Side-chain changes in a nanobody against a bacterial SUI1 domain-containing protein

The starting design was a 125-residue nanobody, modelled with its three binding loops against two helical stretches and the adjoining loops of a bacterial SUI1 domain-containing protein. All structures and binding effects described here were computed, and none was measured.

Target sequence: MSTTRLVFSTACDNRCKKCGKALKKCRCIASSQLKTKAPNQTIKIQYEKKGRKGNGVCVITNLTLPSAELKTLAKELKTKCGSGGSIKDQQIEIQGDHREIIKAALEEKQYKVKIAGA

Starting design: QVQLQESGGGLVQAGGSLRLSCAASGRTSSIRAMGWFRQAPGKEREFVATISWFFGVTYYTDSVKGRFTISRDNAKNTVYLQMNSLKPDDTAVYYCAAITYYTDDYSNEEYYDYWGQGTQVTVSS

In silico complex, binder last:
Amino acid sequence: MSTTRLVFSTACDNRCKKCGKALKKCRCIASSQLKTKAPNQTIKIQYEKKGRKGNGVCVITNLTLPSAELKTLAKELKTKCGSGGSIKDQQIEIQGDHREIIKAALEEKQYKVKIAGA
Amino acid sequence: QVQLQESGGGLVQAGGSLRLSCAASGRTSSIRAMGWFRQAPGKEREFVATISWFFGVTYYTDSVKGRFTISRDNAKNTVYLQMNSLKPDDTAVYYCAAITYYTDDYSNEEYYDYWGQGTQVTVSS
Repeated sequence: MSTTRLVFSTACDNRCKKCGKALKKCRCIASSQLKTKAPNQTIKIQYEKKGRKGNGVCVITNLTLPSAELKTLAKELKTKCGSGGSIKDQQIEIQGDHREIIKAALEEKQYKVKIAGA
Repeated sequence: QVQLQESGGGLVQAGGSLRLSCAASGRTSSIRAMGWFRQAPGKEREFVATISWFFGVTYYTDSVKGRFTISRDNAKNTVYLQMNSLKPDDTAVYYCAAITYYTDDYSNEEYYDYWGQGTQVTVSS
């Protein structure tokens, strides 16, 4: 199957191979455009210092991973930082300011990483 | 460029086992996952199994779960597919494939950038 033209054009088939719906009605293609074959985006680490929570929270965004890998990554980061954390909306949150530890860990996995201003 | 070379295919009786290997060479630092697809005569190529390179997480199509095990040796840039309890329906050309970017769907063959030439697996009744 060839997909090198604009994402939604195939000359030989009007149906999506993933869901079987017509390409005009297929939501898989629209979702795929947001997440597929795009070059790895630069991962953003932002430290939020807001409020009464004591230390802030590192928020890691632009991750494109299946949920199992996202959970594995979150567990690894929590262990390396010695901190609590959670996954919310395809983002990983790690308690405390561990921006450099998180950046190094992600770079070992060949991510491009940027620490955003606070 | 990444080059993939499969080995380990052959003829085996139903209920038997085979172990496929796929060695990667070239720009192997770009690999994010490697896996296997298969194509029986007259059928579309289908996903079999993939393992993520840095996370070690495995993914399988339903028909092979419990019978096939994918593993990796990152030092050798090689993945293995241990195929147990083989059935005639497993007869196919098995292709090794690699993804060089992170994705949320390893079962879509369109996301695989590099492919081997394939190795024949024949399971006789």

Numbering is sequential along each chain. In CDR1, R32 hydrogen bonded to the backbone of target Q110. In CDR2, F54 lay against target K109 and Q110, and F55 against target L65, E69, T72, L73 and K109. Target E69 accepted hydrogen bonds from binder S52, Y59 and Y106, while target K37 met Y101 and D113 of CDR3. Each change was made on the best design so far, called the template.

Introduced into the template, R to Y at position 32 was predicted to impair binding severely. The arginine had rested on target Q110 and bonded to its backbone, whereas the variant could not be placed reliably. A rigid ring may be unable to reproduce arginine's flexible reach.

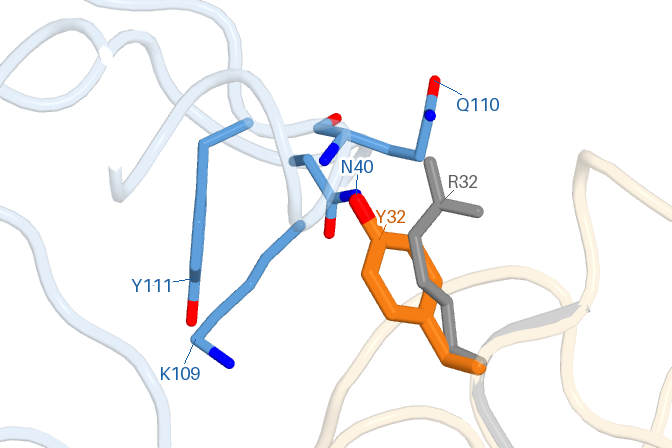
R to Y at position 32, laid onto the earlier pose, with the old side chain gray, the new one orange and target N40, K109, Q110 and Y111 blue. Here and below, any dashes link polar atoms that lie close in one sampled model; the discussion ignores those that don't recur across predictions.

The main finding for F to I at position 55 was that it weakened the modelled interaction. The CDR2 ring had covered target L65, L73 and their neighbours. No dependable pose emerged with isoleucine, but a shorter, branched side chain would plausibly cover less of this partly hydrophobic patch.

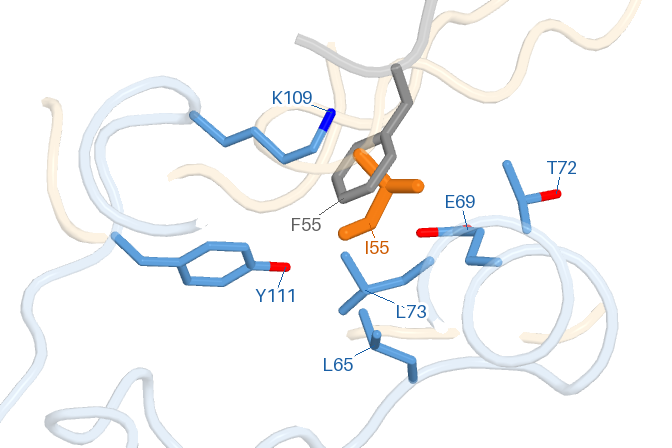
F to I at position 55, with target L65, E69, T72, L73 and K109.

On the prediction, R to H at position 32 made binding weaker. How this design sat was uncertain, though histidine is probably too short to replace the arginine's bond to the backbone of target Q110. The template kept R32.

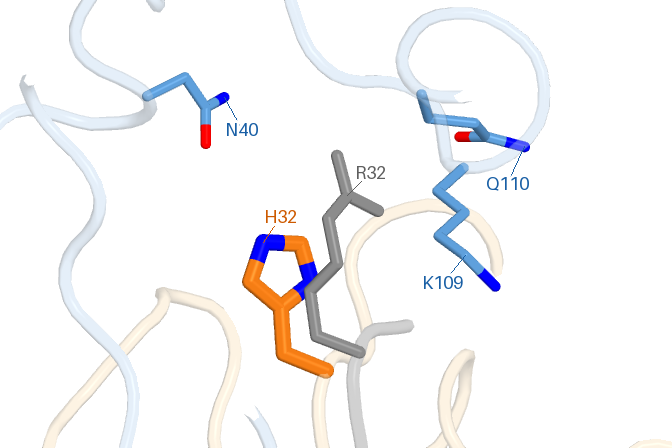
R to H at position 32, with target N40, K109 and Q110.

When binding was computed for E to Y at position 110, the result was a gain over the template. This CDR3 glutamate had made no lasting contact, and the tyrosine only grazed target K18. The pose shifted, however: the backbone of binder F54 bonded to target K109, V57 reached target A68, and Y102 reached target P66. In exchange, binder Y102 left target K109 and Y111, and Y59 left target P66. The gain may therefore have come from the nanobody resettling as a whole. Y110 was carried forward.

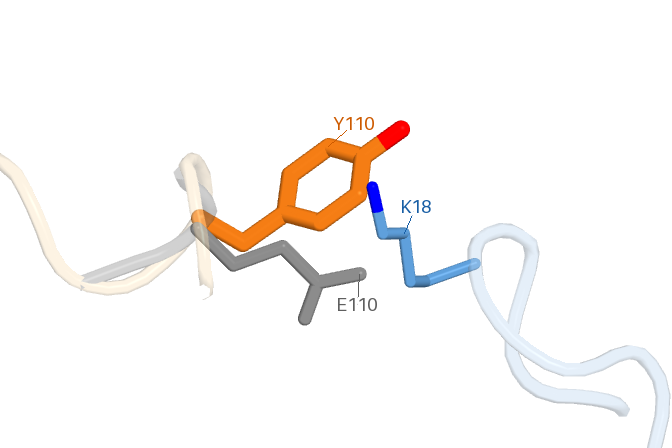
E to Y at position 110, with target K18 and the old binder laid onto the new pose.

Placed in the new template, S to D at position 107 greatly impaired predicted binding. The CDR3 serine had no steady partner on the target and the variant had no trustworthy pose, so the contacts did not explain the loss. The added charge may have disturbed the loop's shape.

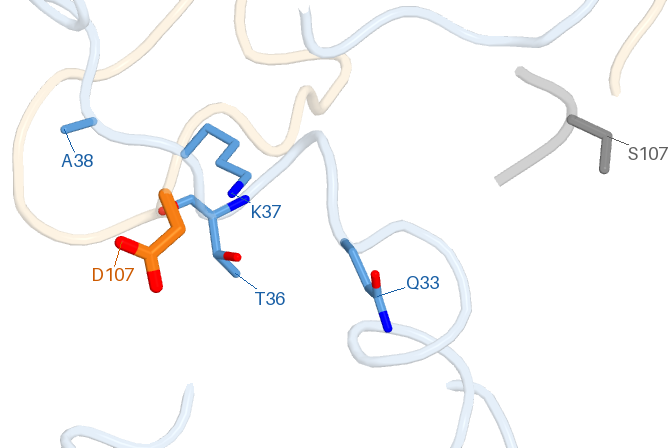
S to D at position 107, laid onto the earlier pose, with target Q33, T36, K37 and A38.

What marked Y to N at position 102 was that it strengthened the modelled interaction. The CDR3 tyrosine had lain on target L65 and P66. With the pose shifting again, the asparagine settled against target N40, T64 and Y111, and its backbone bonded to N40. Binder R32 gained hydrogen bonds to the backbones of target K109 and Q110, and S29 met target Q110, although F54 lost its bond to target K109 and Y101 its contact with target K35. The smaller residue perhaps let CDR1 and CDR3 seat better together. N102 joined Y110 in the template.

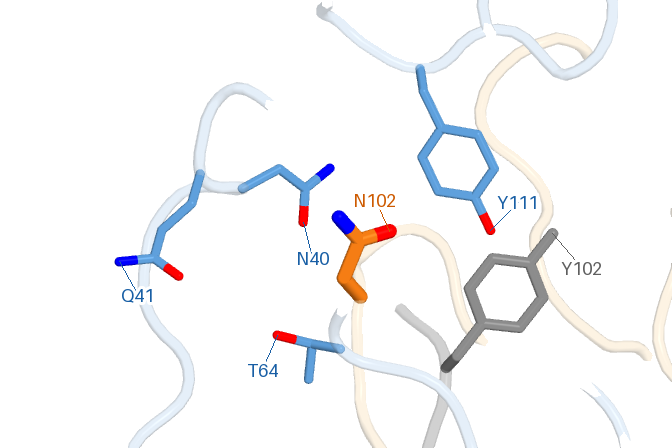
Y to N at position 102, with target N40, Q41, T64 and Y111 and the old binder laid onto the new pose.

As calculated, Y to F at position 59 made binding weaker. Without its hydroxyl, this CDR2 ring could not bond to target E69 and lay against target P66 and A68 instead. Other contacts came and went, including a new bond from binder Y106 to target E69. These apparently did not compensate, suggesting that the hydroxyl of Y59 was a valuable partner for the carboxylate.

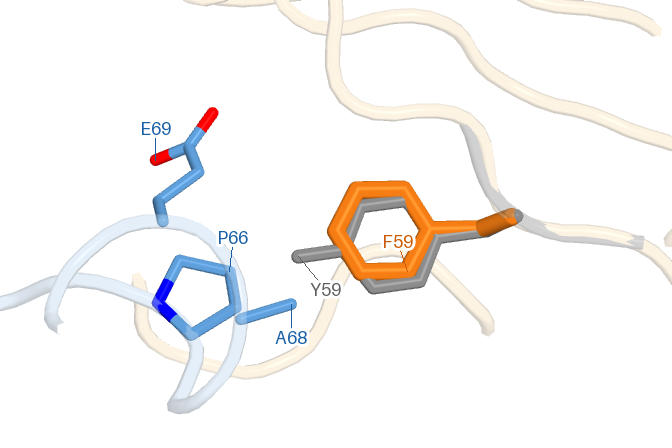
Y to F at position 59, with target P66, A68 and E69 and the old binder laid onto the new pose.

Binding was modelled for Y to V at position 106, and the result was a large loss relative to the template. The CDR3 tyrosine had pressed against target P66 and E69, which valine scarcely reached, and binder S52 also lost its hydrogen bond to that glutamate. Aromatic rings stack well on proline, and this one probably helped hold the surrounding polar contacts in place.

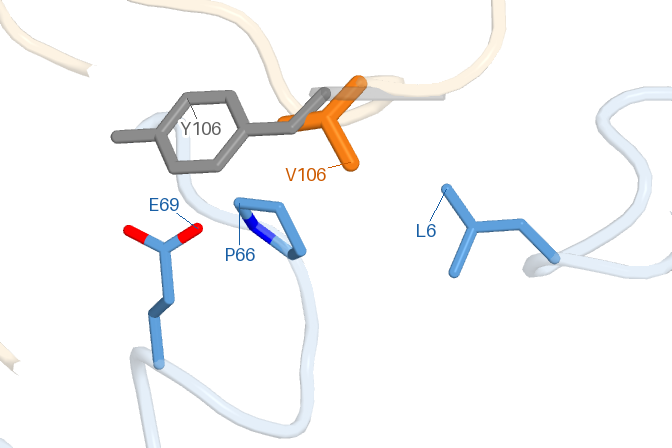
Y to V at position 106, with target L6, P66 and E69 and the old binder laid onto the new pose.

Swapped into the template, D to E at position 104 did not appreciably alter predicted binding. The CDR3 aspartate had formed a salt bridge with target K35, whereas the longer glutamate lay along target T64 and L65, and binder Y110 picked up target L34. The new packing may have offset the lost bridge. D104 was retained.

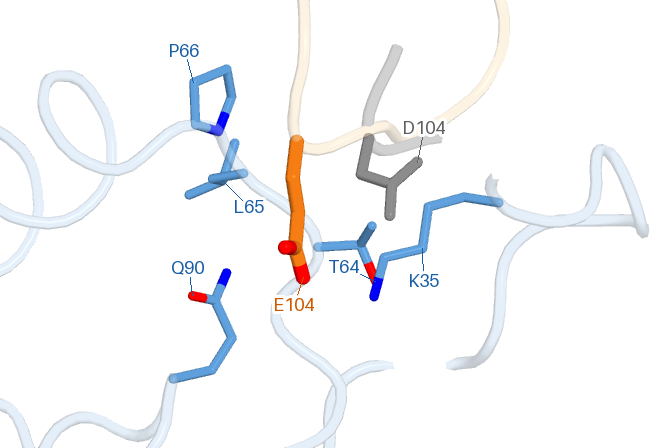
D to E at position 104, with target K35, T64, L65, P66 and Q90.

The central point about F to L at position 55 was that it sharply weakened the computed interaction. Leucine still touched target E69, T72, L73 and K109 but no longer reached L65. In CDR1, S29 lost target Q110, and R32 lost its contacts with target K109 and Y111. Together with the isoleucine design, this suggested that hydrophobicity alone was insufficient and that the patch favored a broad, flat ring.

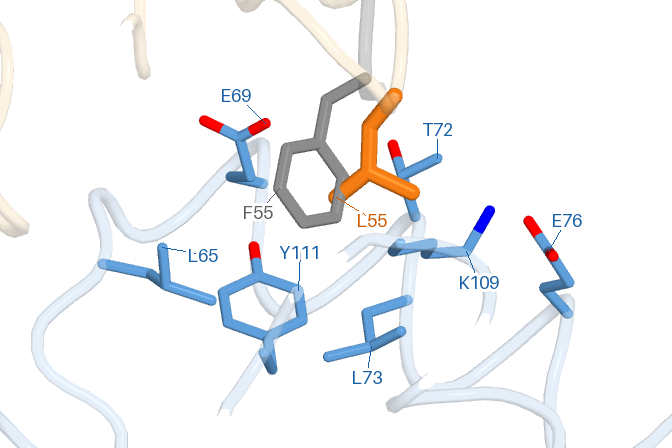
F to L at position 55, with target L65, E69, T72, L73 and K109.

By prediction, S to R at position 52 made binding much weaker. The small CDR2 serine had sat against target E69 and hydrogen bonded to it, while the variant's placement remained unresolved. Although arginine complements glutamate in charge, there was probably too little room for it here.

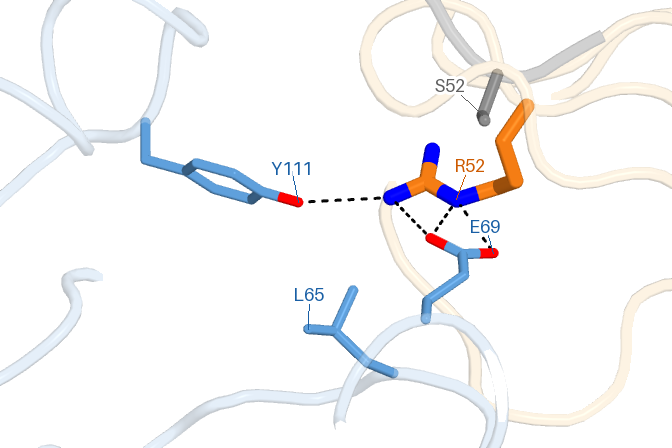
S to R at position 52, with target L65, E69 and Y111.

For Y to F at position 101, computed binding was roughly level with the template. Either ring leaned on target K37 from CDR3, which implied that the hydroxyl added little, unlike that of binder Y59. The change was not kept.

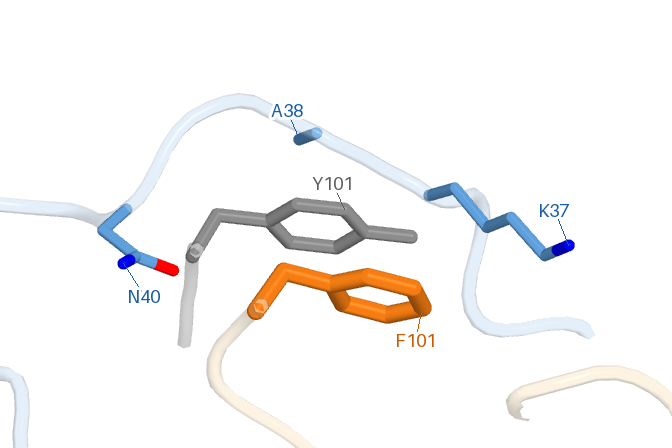
Y to F at position 101, with target K37, A38 and N40.

Made in the template, D to N at position 105 had little effect on expected binding. Both side chains merely brushed target P66, so the charge at this CDR3 position seemed unimportant, and D105 stayed.

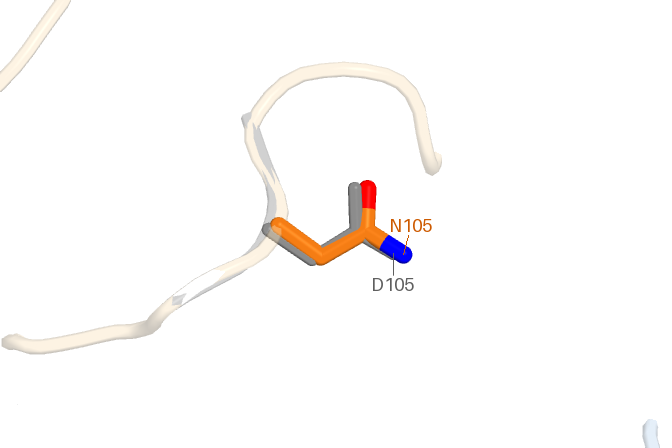
D to N at position 105, with the old binder laid onto the new pose and no target residue near enough to draw.

The finding for D to Y at position 104 was that it left the modelled interaction much as it was. The salt bridge to target K35 gave way to ring contacts with target T64 and Q90, apparently an even trade, and the template was unchanged.

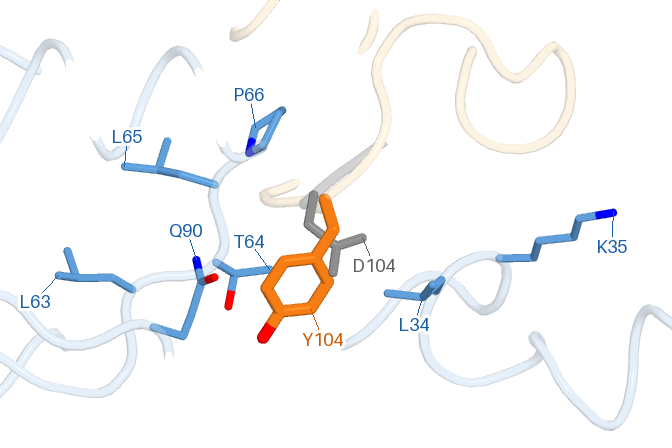
D to Y at position 104, with target residues including K35, T64 and Q90.

On the prediction, D to F at position 104 made binding essentially no different. Phenylalanine likewise exchanged the bridge to target K35 for packing against target T64 and Q90, while binder S29 and Y101 lost touch with target Q110 and K37, respectively. The position thus appeared to accept acidic and aromatic residues alike, and the aspartate remained.

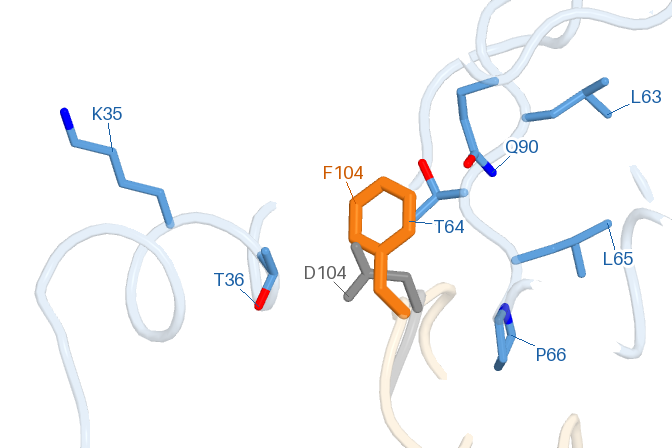
D to F at position 104, with target residues including K35, T64 and Q90.

The best design overall combined E to Y at position 110 with Y to N at position 102. It was predicted to bind far better than the starting design, with moderate confidence in the modelled interface. In this pose, binder Y110 lay against target K37 and bonded to it through its own backbone, while binder Y111 bonded to the backbone of target K35.

Final design: QVQLQESGGGLVQAGGSLRLSCAASGRTSSIRAMGWFRQAPGKEREFVATISWFFGVTYYTDSVKGRFTISRDNAKNTVYLQMNSLKPDDTAVYYCAAITYNTDDYSNEYYYDYWGQGTQVTVSS

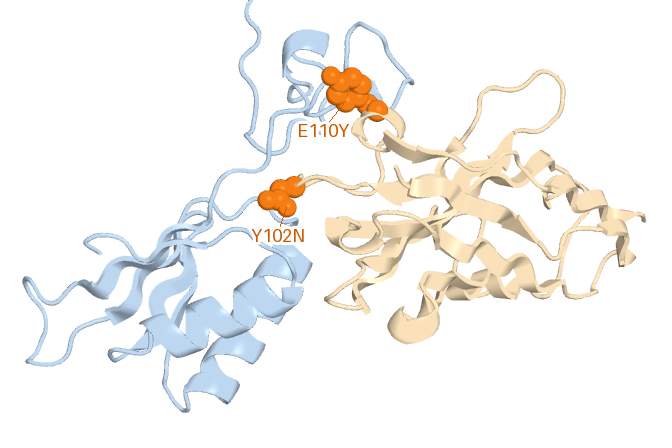
The whole final complex, with the target pale blue, the binder pale orange and the side chains that differ from the start as orange spheres.

Taken together, the predictions favored a binder that surrounded target E69 with hydroxyl groups and covered the neighbouring surface with aromatic rings. On the binder, this meant a small serine at 52, tyrosine at 59, phenylalanine at 55 over target L65 and L73, and tyrosine at 106 against target P66. They also favored arginine at 32 to reach the target backbone at K109 and Q110, a compact asparagine at 102 beside target N40, and tyrosine over glutamate at 110. Binder positions 101, 104 and 105 tolerated the changes tried without benefiting. The choices to avoid, on these predictions, were aliphatic replacements for the rings at 55 and 106, rings in place of R32, removal of the hydroxyl at 59, a bulky arginine at 52 and aspartate at 107.